Scientist: What is the target?

Colleague: RNA pyrophosphohydrolase, an enzyme that removes pyrophosphate from the 5′ end of RNA. The site is mainly helical, with aromatic and positively charged side chains and some adjoining loops. All structures and binding effects here are computed, not measured.

Scientist: The target sequence is MIDTDGYRPNVGIIICNKLGQVLWAKRYGQHSWQFPQGGIKSGETPEQAMYRELYEEVGLKADHVKILASTRYWLRYKLPKRLIRWDSPEPICIGQKQRWFLLQLIADDEQITFDACGHPEFDDWRWVTYWYPVRQVVQFKCEVYRKALKEFSTPTFALMKSNSEKKREKRYRRTPNYKKNT

The starting binder, a 73-residue minibinder, is DENEEIVEILMEYLPDMKEILKDFDDEEAEELIEEIEEIIEEIERSRDNPEKAIDLFLKGHDKFAKFLVKKEQ

Structure prediction before any mutation:
């Protein structure tokens, strides 16, 4: 599935709520956090891959979310040289190309689970403020995150503004602390 | 209550935007940091007015987003 330029096709998933926060997930057994993401299998459309990864990684089904936007084009990042596998029987992979999806969570937060497929990718999650991930993600993904979040900011904040005019039940119970550790 | 929560969340967004701008080391980024700092102060003086806080945030965010597009070129 690696293309002629050396990129593996992939999807990225940004899940937001009505307060403009985004779901940030901790990799299983690691200290690193990221957005859900996964490879596109042979014969899948990007949307099909997105729904499969959504279920496998965060336990959410199609009726738990609403698609607000997608990038409709590839965002590419290169792997650091130390992560390139030169001894694989596959073509050399130099990076990934990603289609991104913005989803609104429309089910209760309790629907998020990591054990849907027996091989969890994540072991914790939290709502974070919209731009927080750009500062926290591993450096070689930062530009892709910035571009996706920039494109999706208009629909996300339009949703936030629309809902701020009504009394709203709290959809999230924790807000990450963005102040420096002291 | 939800209005007060929204203002607090907006006040958390603004520092993240400032930290992103600090990576660019140019005059336009510095000017925008200063504008964001002024927005923070104005929102602090009017925390009981969430509609004003949202409008101020969105104006600052629009300039921030335009800056990022310019830097991608």
């Amino acid at each position: 599935m690696i293309d002629t330029d050396g990129y593996r096709p992939n999807v990225g998933i940004i899940i937001c709520n009505k307060l403009g926060q985004v779901l940030w997930a901790k990799r299983y057994g690691q200290h690193s956090w990221q957005f859900p993401q996964g490879g596109i299998k042979s014969g899948e459309t990007p949307e099909q891959a997105m729904y499969r990864e959504l279920y496998e990684e965060v336990g959410l089904k199609a009726d738990h979310v609403k698609i607000l936007a997608s990038t409709r084009y590839w965002l590419r990042y290169k792997l650091p040289k130390r992560l390139i596998r030169w001894d694989s029987p596959e073509p050399i992979c130099i990076g990934q190309k990603q289609r991104w999806f913005l989803l609104q969570l429309i089910a209760d937060d309790e629907q998020i689970t990591f054990d849907a497929c027996g091989h969890p990718e994540f072991d914790d999650w939290r709502w974070v403020t919209y731009w927080y991930p750009v500062r926290q993600v591993v450096q070689f993904k930062c530009e892709v995150y910035r571009k996706a979040l920039k494109e999706f900011s208009t629909p996300t904040f339009a949703l936030m503004k629309s809902n701020s005019e009504k009394k709203r039940e709290k959809r999230y119970r924790r807000t990450p602390n963005y102040k420096k550790n002291t | 209550d939800e209005n007060e929560e929204i203002v607090e969340i907006l006040m958390e967004y603004l520092p993240d935007m400032k930290e992103i701008l600090k990576d660019f080391d140019d005059e336009e980024a510095e000017e925008l940091i200063e504008e964001i700092e002024e927005i923070i102060e104005e929102i602090e003086r009017s925390r009981d007015n969430p509609e004003k806080a949202i409008d101020l945030f969105l104006k600052g965010h629009d300039k921030f987003a335009k800056f990022l597009v310019k830097k991608e070129q």

How does it dock?

Colleague: It has no reliable pose. Each trial makes substitutions in the parent, the best binder so far. Contact partners belong to the target unless I say otherwise.

Scientist: If we change methionine 17 to proline in helix 1, where no contacts can be assigned, do we lose predicted affinity?

Colleague: Yes, it falls. The pose stays uncertain, so contacts can't explain it, but proline lacks a backbone NH and may disrupt the helix.

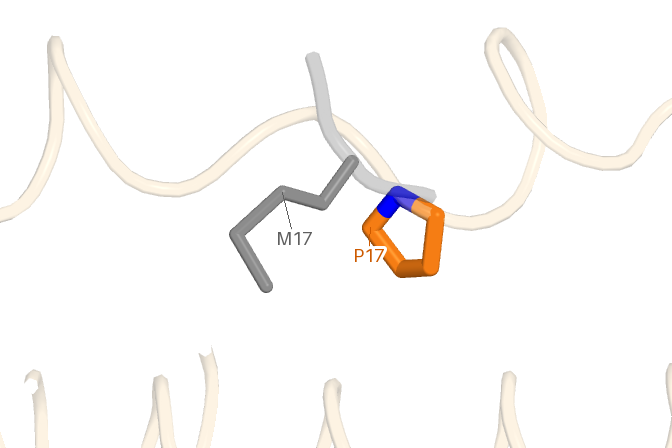
Methionine 17 to proline, with the old binder laid onto the new pose and no target residue near enough to draw; close-ups show old side chains gray, new ones orange and target residues blue. These views use one predicted model apiece and draw its polar contacts as dashes; the description keeps to bonds found in a majority of the models.

Scientist: What are glutamate 19 to alanine in helix 1 and serine 46 to asparagine in helix 2, also without known partners, likely to do to binding?

Colleague: Likely nothing. There is still no dependable pose to interpret.

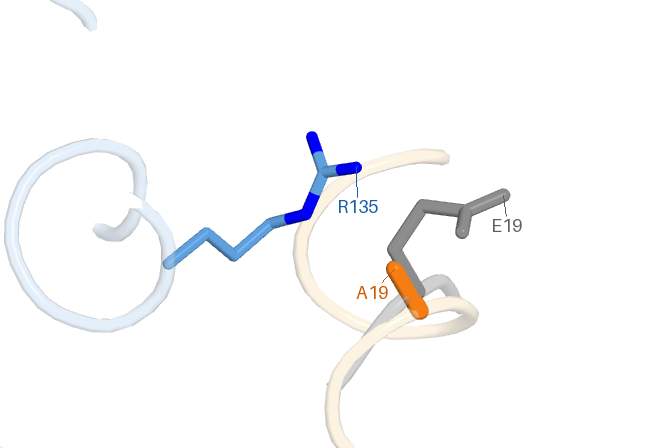
Glutamate 19 to alanine, with the target's Arg135.

Scientist: Val69 in the binder's helix 3 has no assigned partner either. How is predicted binding affected by valine 69 to aspartate?

Colleague: Very positively, and this becomes the parent. A credible pose appears, with the aspartate lying against Lys150 in a salt bridge. A negative charge beside this basic patch probably helps settle the docking.

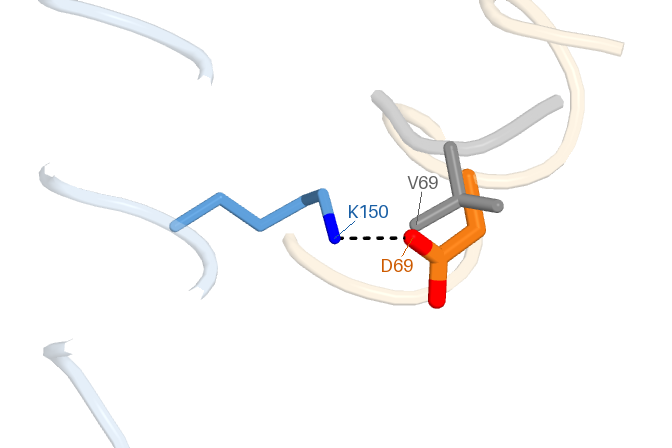
Valine 69 to aspartate, with the target's Lys150.

Scientist: The binder's Asn3 grazes Arg171, while its His61 hydrogen-bonds to Trp131 and rests on both that ring and Phe157. With asparagine 3 to glutamate and histidine 61 to aspartate, do we lose modelled affinity?

Colleague: Yes, a great deal. The glutamate gains a salt bridge to Arg171. The aspartate keeps the hydrogen bond and the Phe157 contact but stops packing on Trp131. A charge among aromatic rings may be costly, though the pair can't be separated.

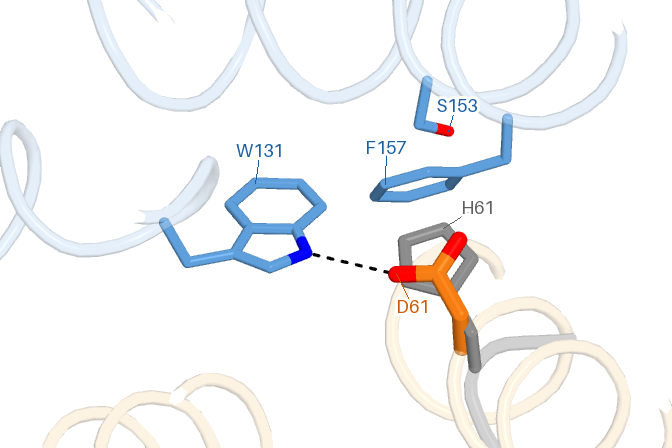
Histidine 61 to aspartate, with the target's Trp131, Ser153 and Phe157.

Scientist: In helix 3, Phe57 sits against Phe157 and Met160. What is phenylalanine 57 to lysine likely to do to binding?

Colleague: Likely diminish it sharply. The pose becomes unreliable, presumably because a charged chain replaces a ring on a hydrophobic surface.

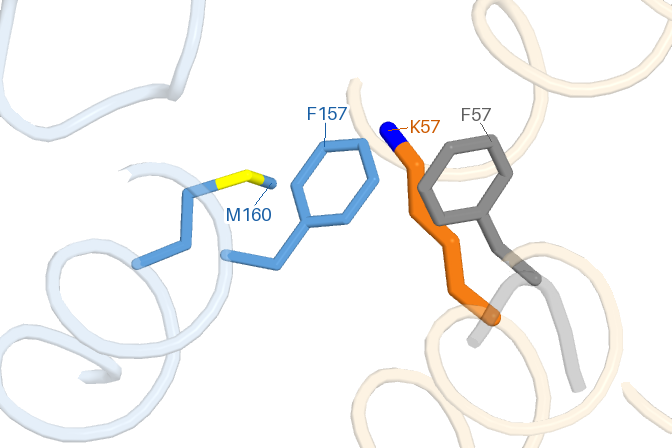
Phenylalanine 57 to lysine, with the target's Phe157 and Met160.

Scientist: Further along that helix, Phe64 lies against Trp131. How is computed binding affected by phenylalanine 64 to valine?

Colleague: Very negatively. Valine makes no lasting target contact, and the binder's Leu68 also leaves Trp131. Valine is hydrophobic but apparently too short to reach.

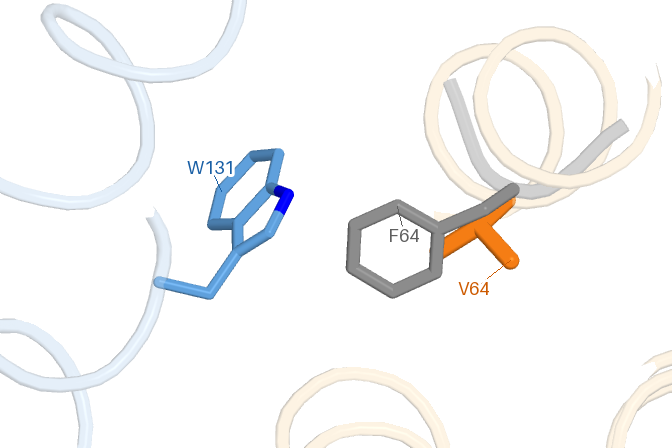
Phenylalanine 64 to valine, with the target's Trp131.

Scientist: The binder's Phe24, in a loop, has no consistent partner, and its Glu72 leans on Lys147. With phenylalanine 24 to tyrosine and glutamate 72 to aspartate, do we lose predicted affinity?

Colleague: No, we gain it, and both carry forward. The tyrosine hydrogen-bonds to Arg146. The aspartate stays against Lys147 and forms salt bridges with Arg146 and Lys150. The added hydroxyl, the repositioned charge, or both could be responsible.

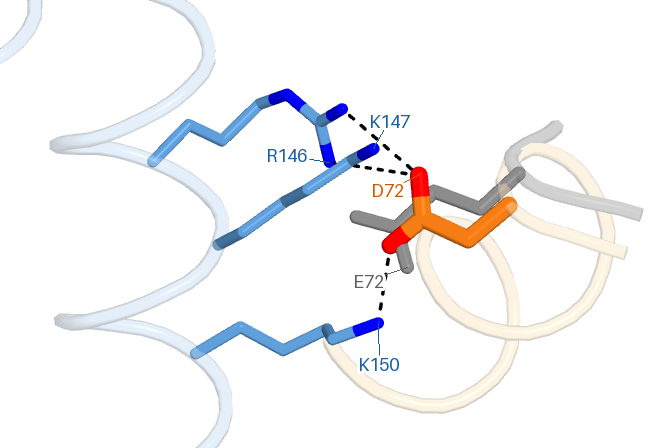
Glutamate 72 to aspartate, with the target's Arg146, Lys147 and Lys150.

Scientist: In helix 1, Ile9 touches Leu19, and Ile20 touches Trp131 and Val134. What are isoleucine 9 to leucine and isoleucine 20 to tyrosine likely to do to binding?

Colleague: Likely diminish it greatly. The leucine adds contact with Gln21. The tyrosine reaches Arg135 and hydrogen-bonds to Arg146 but leaves Trp131, as does the binder's Asp16. The bulkier ring may crowd this region, although the leucine could contribute.

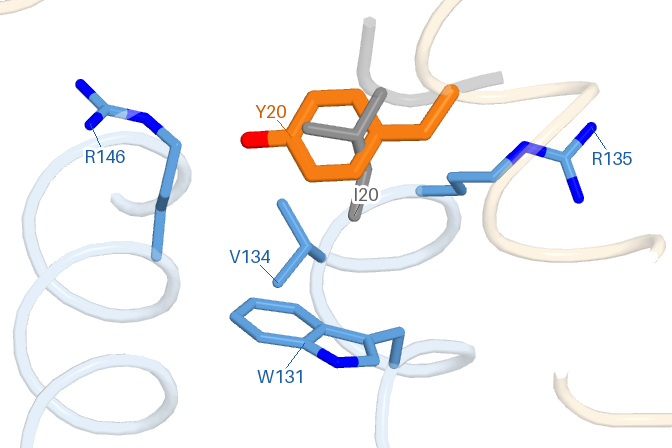
Isoleucine 20 to tyrosine, with the target's Trp131, Val134, Arg135 and Arg146.

Scientist: That Asp16 hydrogen-bonds to Thr129 and the Tyr132 backbone, and contacts Trp131 and Tyr132. His61 of the binder still meets Trp131 and Phe157. How is modelled binding affected by aspartate 16 to glutamine with histidine 61 to tyrosine?

Colleague: Very negatively, and no trustworthy pose remains. Both side chains grow beside Trp131, so either might no longer fit.

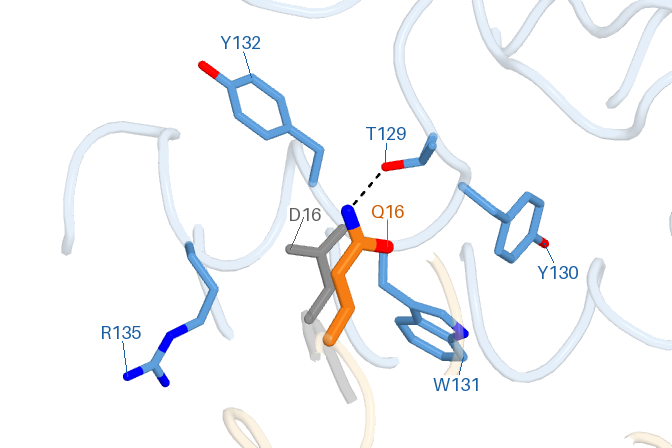
Aspartate 16 to glutamine, with the target's Thr129, Tyr130, Trp131, Tyr132 and Arg135.

Scientist: Leu58 in helix 3 rests on Phe157. If we change leucine 58 to tyrosine, do we lose predicted affinity?

Colleague: Yes, it falls. Tyrosine keeps Phe157, contacts Lys161 and hydrogen-bonds to its backbone. But the binder's Ile54 loses its packing on Lys161, and its Asp55 loses a salt bridge there. The ring seems to displace useful interactions.

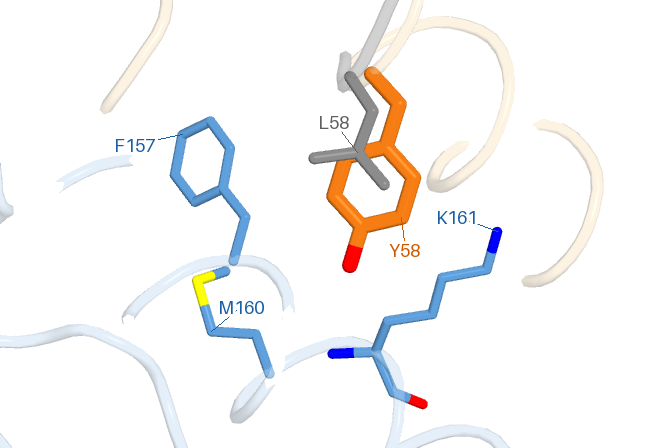
Leucine 58 to tyrosine, with the target's Phe157, Met160 and Lys161.

Scientist: In helix 1, Ile6 meets Met160, and Ile20 still meets Trp131 and Val134. What are isoleucine 6 to tyrosine and isoleucine 20 to glutamine likely to do to binding?

Colleague: Likely diminish it substantially. The tyrosine trades Met160 for Leu19, Ser164 and a hydrogen bond to Asn163. The glutamine trades Trp131 for Arg135. Either loss of hydrophobic packing could outweigh the new contacts.

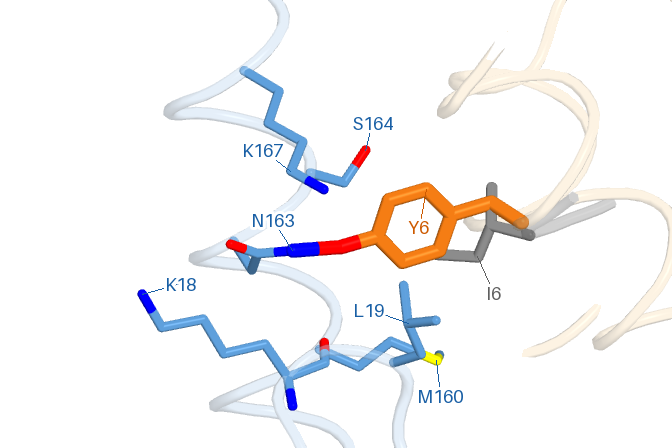
Isoleucine 6 to tyrosine, with the target's Lys18, Leu19, Met160, Asn163, Ser164 and Lys167.

Scientist: Glu28 in helix 2 has no regular partner, and Ile54 in helix 3 touches Lys161. How is predicted binding affected by glutamate 28 to aspartate with isoleucine 54 to valine?

Colleague: It isn't, really, so the parent stays. The aspartate remains uninvolved and valine still reaches Lys161, suggesting the missing carbon matters little.

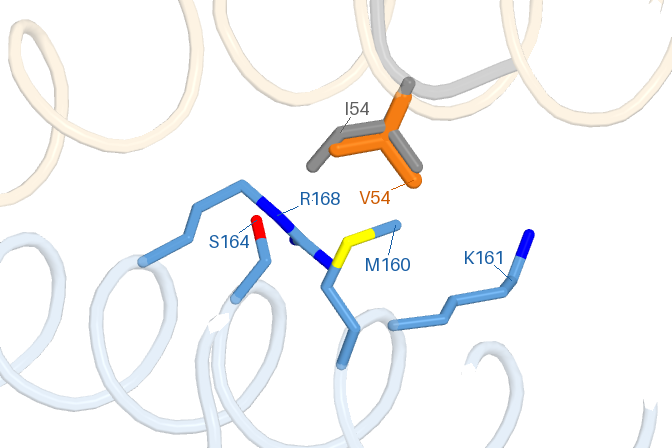
Isoleucine 54 to valine, with the target's Met160, Lys161, Ser164 and Arg168.

Scientist: In helix 3, Glu51 forms a salt bridge with Arg168, and Phe57 covers Phe157 and Met160. With glutamate 51 to arginine and phenylalanine 57 to aspartate, do we lose computed affinity?

Colleague: Yes, heavily. The arginine puts a like charge beside Arg168, and the aspartate holds no target contact. Repulsion and lost hydrophobic packing are both plausible causes.

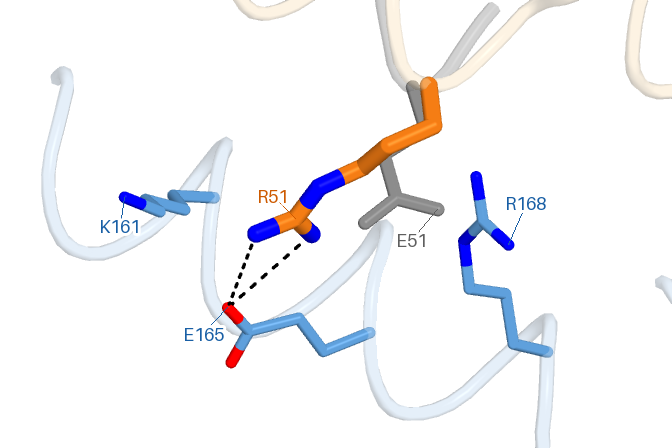
Glutamate 51 to arginine, with the target's Lys161, Glu165 and Arg168.

Scientist: The binder's Glu19 lies along Arg135, and its Glu51 pairs with Arg168. What are glutamate 19 to leucine and glutamate 51 to aspartate likely to do to binding?

Colleague: Likely nothing, and neither is kept. Leucine still lies along Arg135, and aspartate preserves the salt bridge. Position 19 seems not to need its charge.

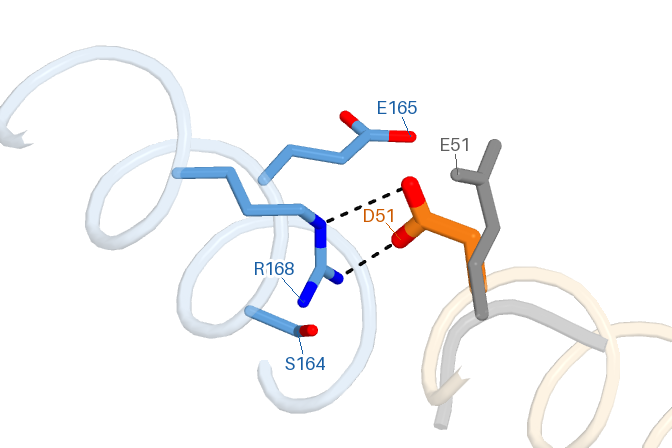
Glutamate 51 to aspartate, with the target's Ser164, Glu165 and Arg168.

Scientist: Tyr24 in the binder's loop hydrogen-bonds to Arg146. How is modelled binding affected by tyrosine 24 to arginine?

Colleague: Negatively. The hydrogen bond gives way to neighboring positive charges, and the binder's Asp72 loses its salt bridge to Lys150. Repulsion probably unsettles this corner.

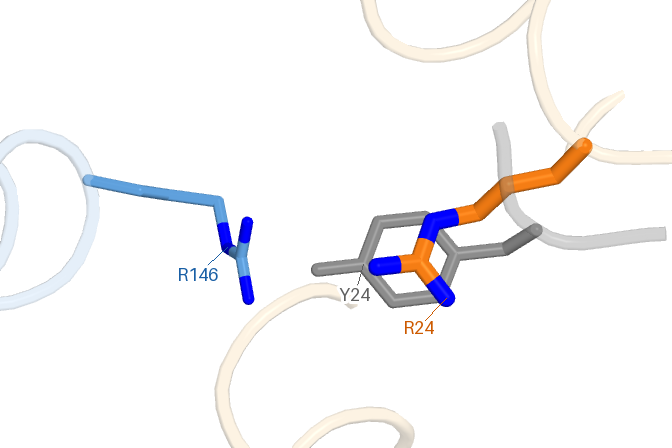
Tyrosine 24 to arginine, with the target's Arg146.

Scientist: The binder's Glu2 makes a salt bridge with Lys167, and its Phe57 contacts Phe157 and Met160. With glutamate 2 to leucine and phenylalanine 57 to methionine, do we lose predicted affinity?

Colleague: Yes, it falls. Leucine only brushes Lys167, while methionine keeps both hydrophobic partners. The cost could come from the lost salt bridge or from replacing a flat ring with a flexible chain.

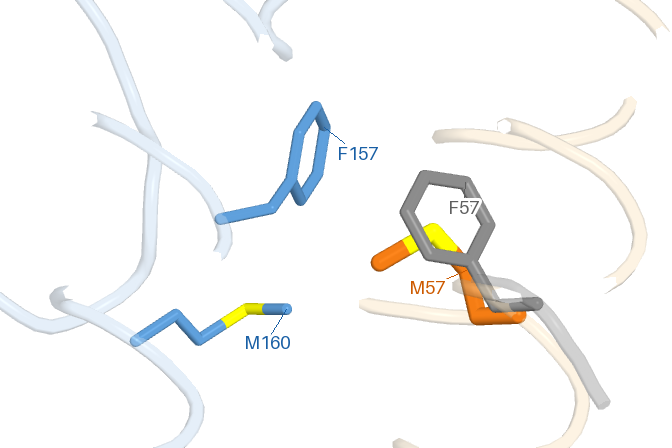
Phenylalanine 57 to methionine, with the target's Phe157 and Met160.

Scientist: Tyr13 in helix 1 hydrogen-bonds to the backbones of Leu19, Gly20 and Gln21, and contacts Thr129, Tyr130 and Phe157. The binder's Glu51 still pairs with Arg168. What are tyrosine 13 to threonine and glutamate 51 to leucine likely to do to binding?

Colleague: Likely enhance it greatly, making this the parent. Threonine gives up those contacts and settles on Trp131, while leucine lies against Ser164 and Arg168 without a salt bridge. The binder's Glu2 and Asn3 gain hydrogen bonds to Asn163 and the Ser164 backbone, respectively. Helix 1 may seat better with a smaller residue, but neither substitution can be credited alone.

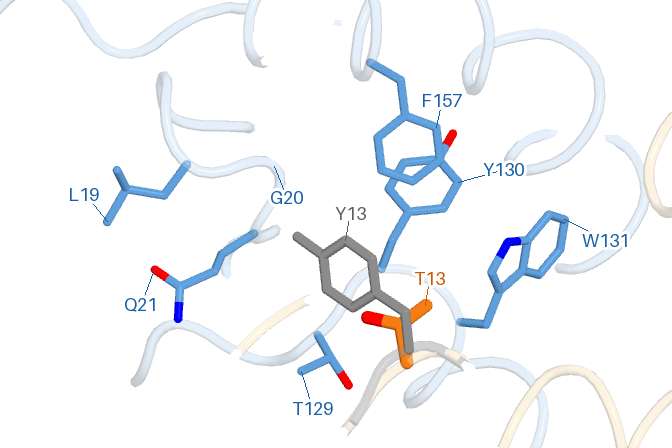
Tyrosine 13 to threonine, with the target's Leu19, Gly20, Gln21, Thr129, Tyr130, Trp131 and Phe157.

Scientist: The binder's Asn3 now engages Ser164, and its Ala65 just skims Lys150. How is predicted binding affected by asparagine 3 to threonine with alanine 65 to glutamine?

Colleague: It isn't, really, so the parent stands. Threonine loses Ser164, while glutamine hydrogen-bonds to Ser153 and the Lys150 backbone. Other contacts shift too, and gains may offset losses.

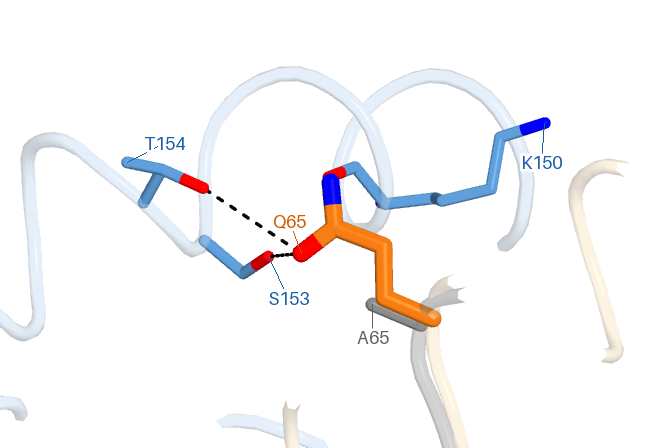
Alanine 65 to glutamine, with the target's Lys150, Ser153 and Thr154.

Scientist: Which design is best overall?

Colleague: The one carrying Thr13, Tyr24, Leu51, Asp69 and Asp72. It has a confident modelled interface and is predicted to bind far better than the start.

Its sequence is DENEEIVEILMETLPDMKEILKDYDDEEAEELIEEIEEIIEEIERSRDNPLKAIDLFLKGHDKFAKFLDKKDQ

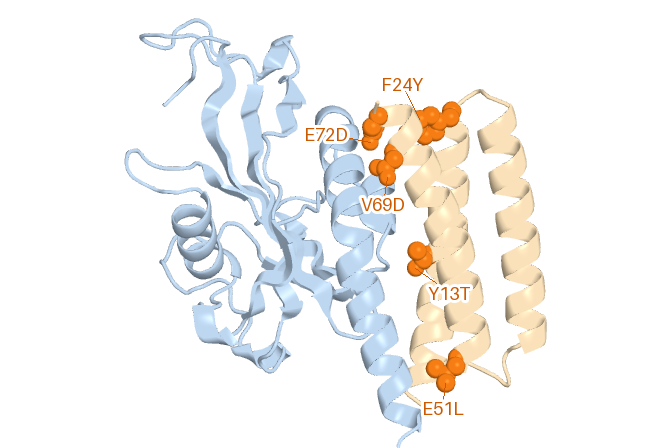
The final complex, with the target pale blue, the binder pale orange and side chains that differ from the start as orange spheres.

Scientist: So what does this target want from a binder?

Colleague: The predictions favor hydrophobic cover over its Trp131, Phe157 and Met160. The clearest evidence supports the binder's Phe57, Phe64 and Leu58. Paired substitutions also point to keeping its Ile6, Ile20, His61 and Asp16, and to combining a small Thr13 with a nonpolar Leu51.

Around that core, they favor acidic or hydrogen-bonding partners for the target's basic residues: Asp69 for Lys150, Asp72 for Arg146 and Lys150, Tyr24 for Arg146, and possibly Glu2 for Lys167.

They disfavor charges on the aromatic patch, positive side chains facing the target's arginines, proline within helix 1, a short residue at binder position 64, and bulky replacements that gain hydrogen bonds at the expense of existing packing.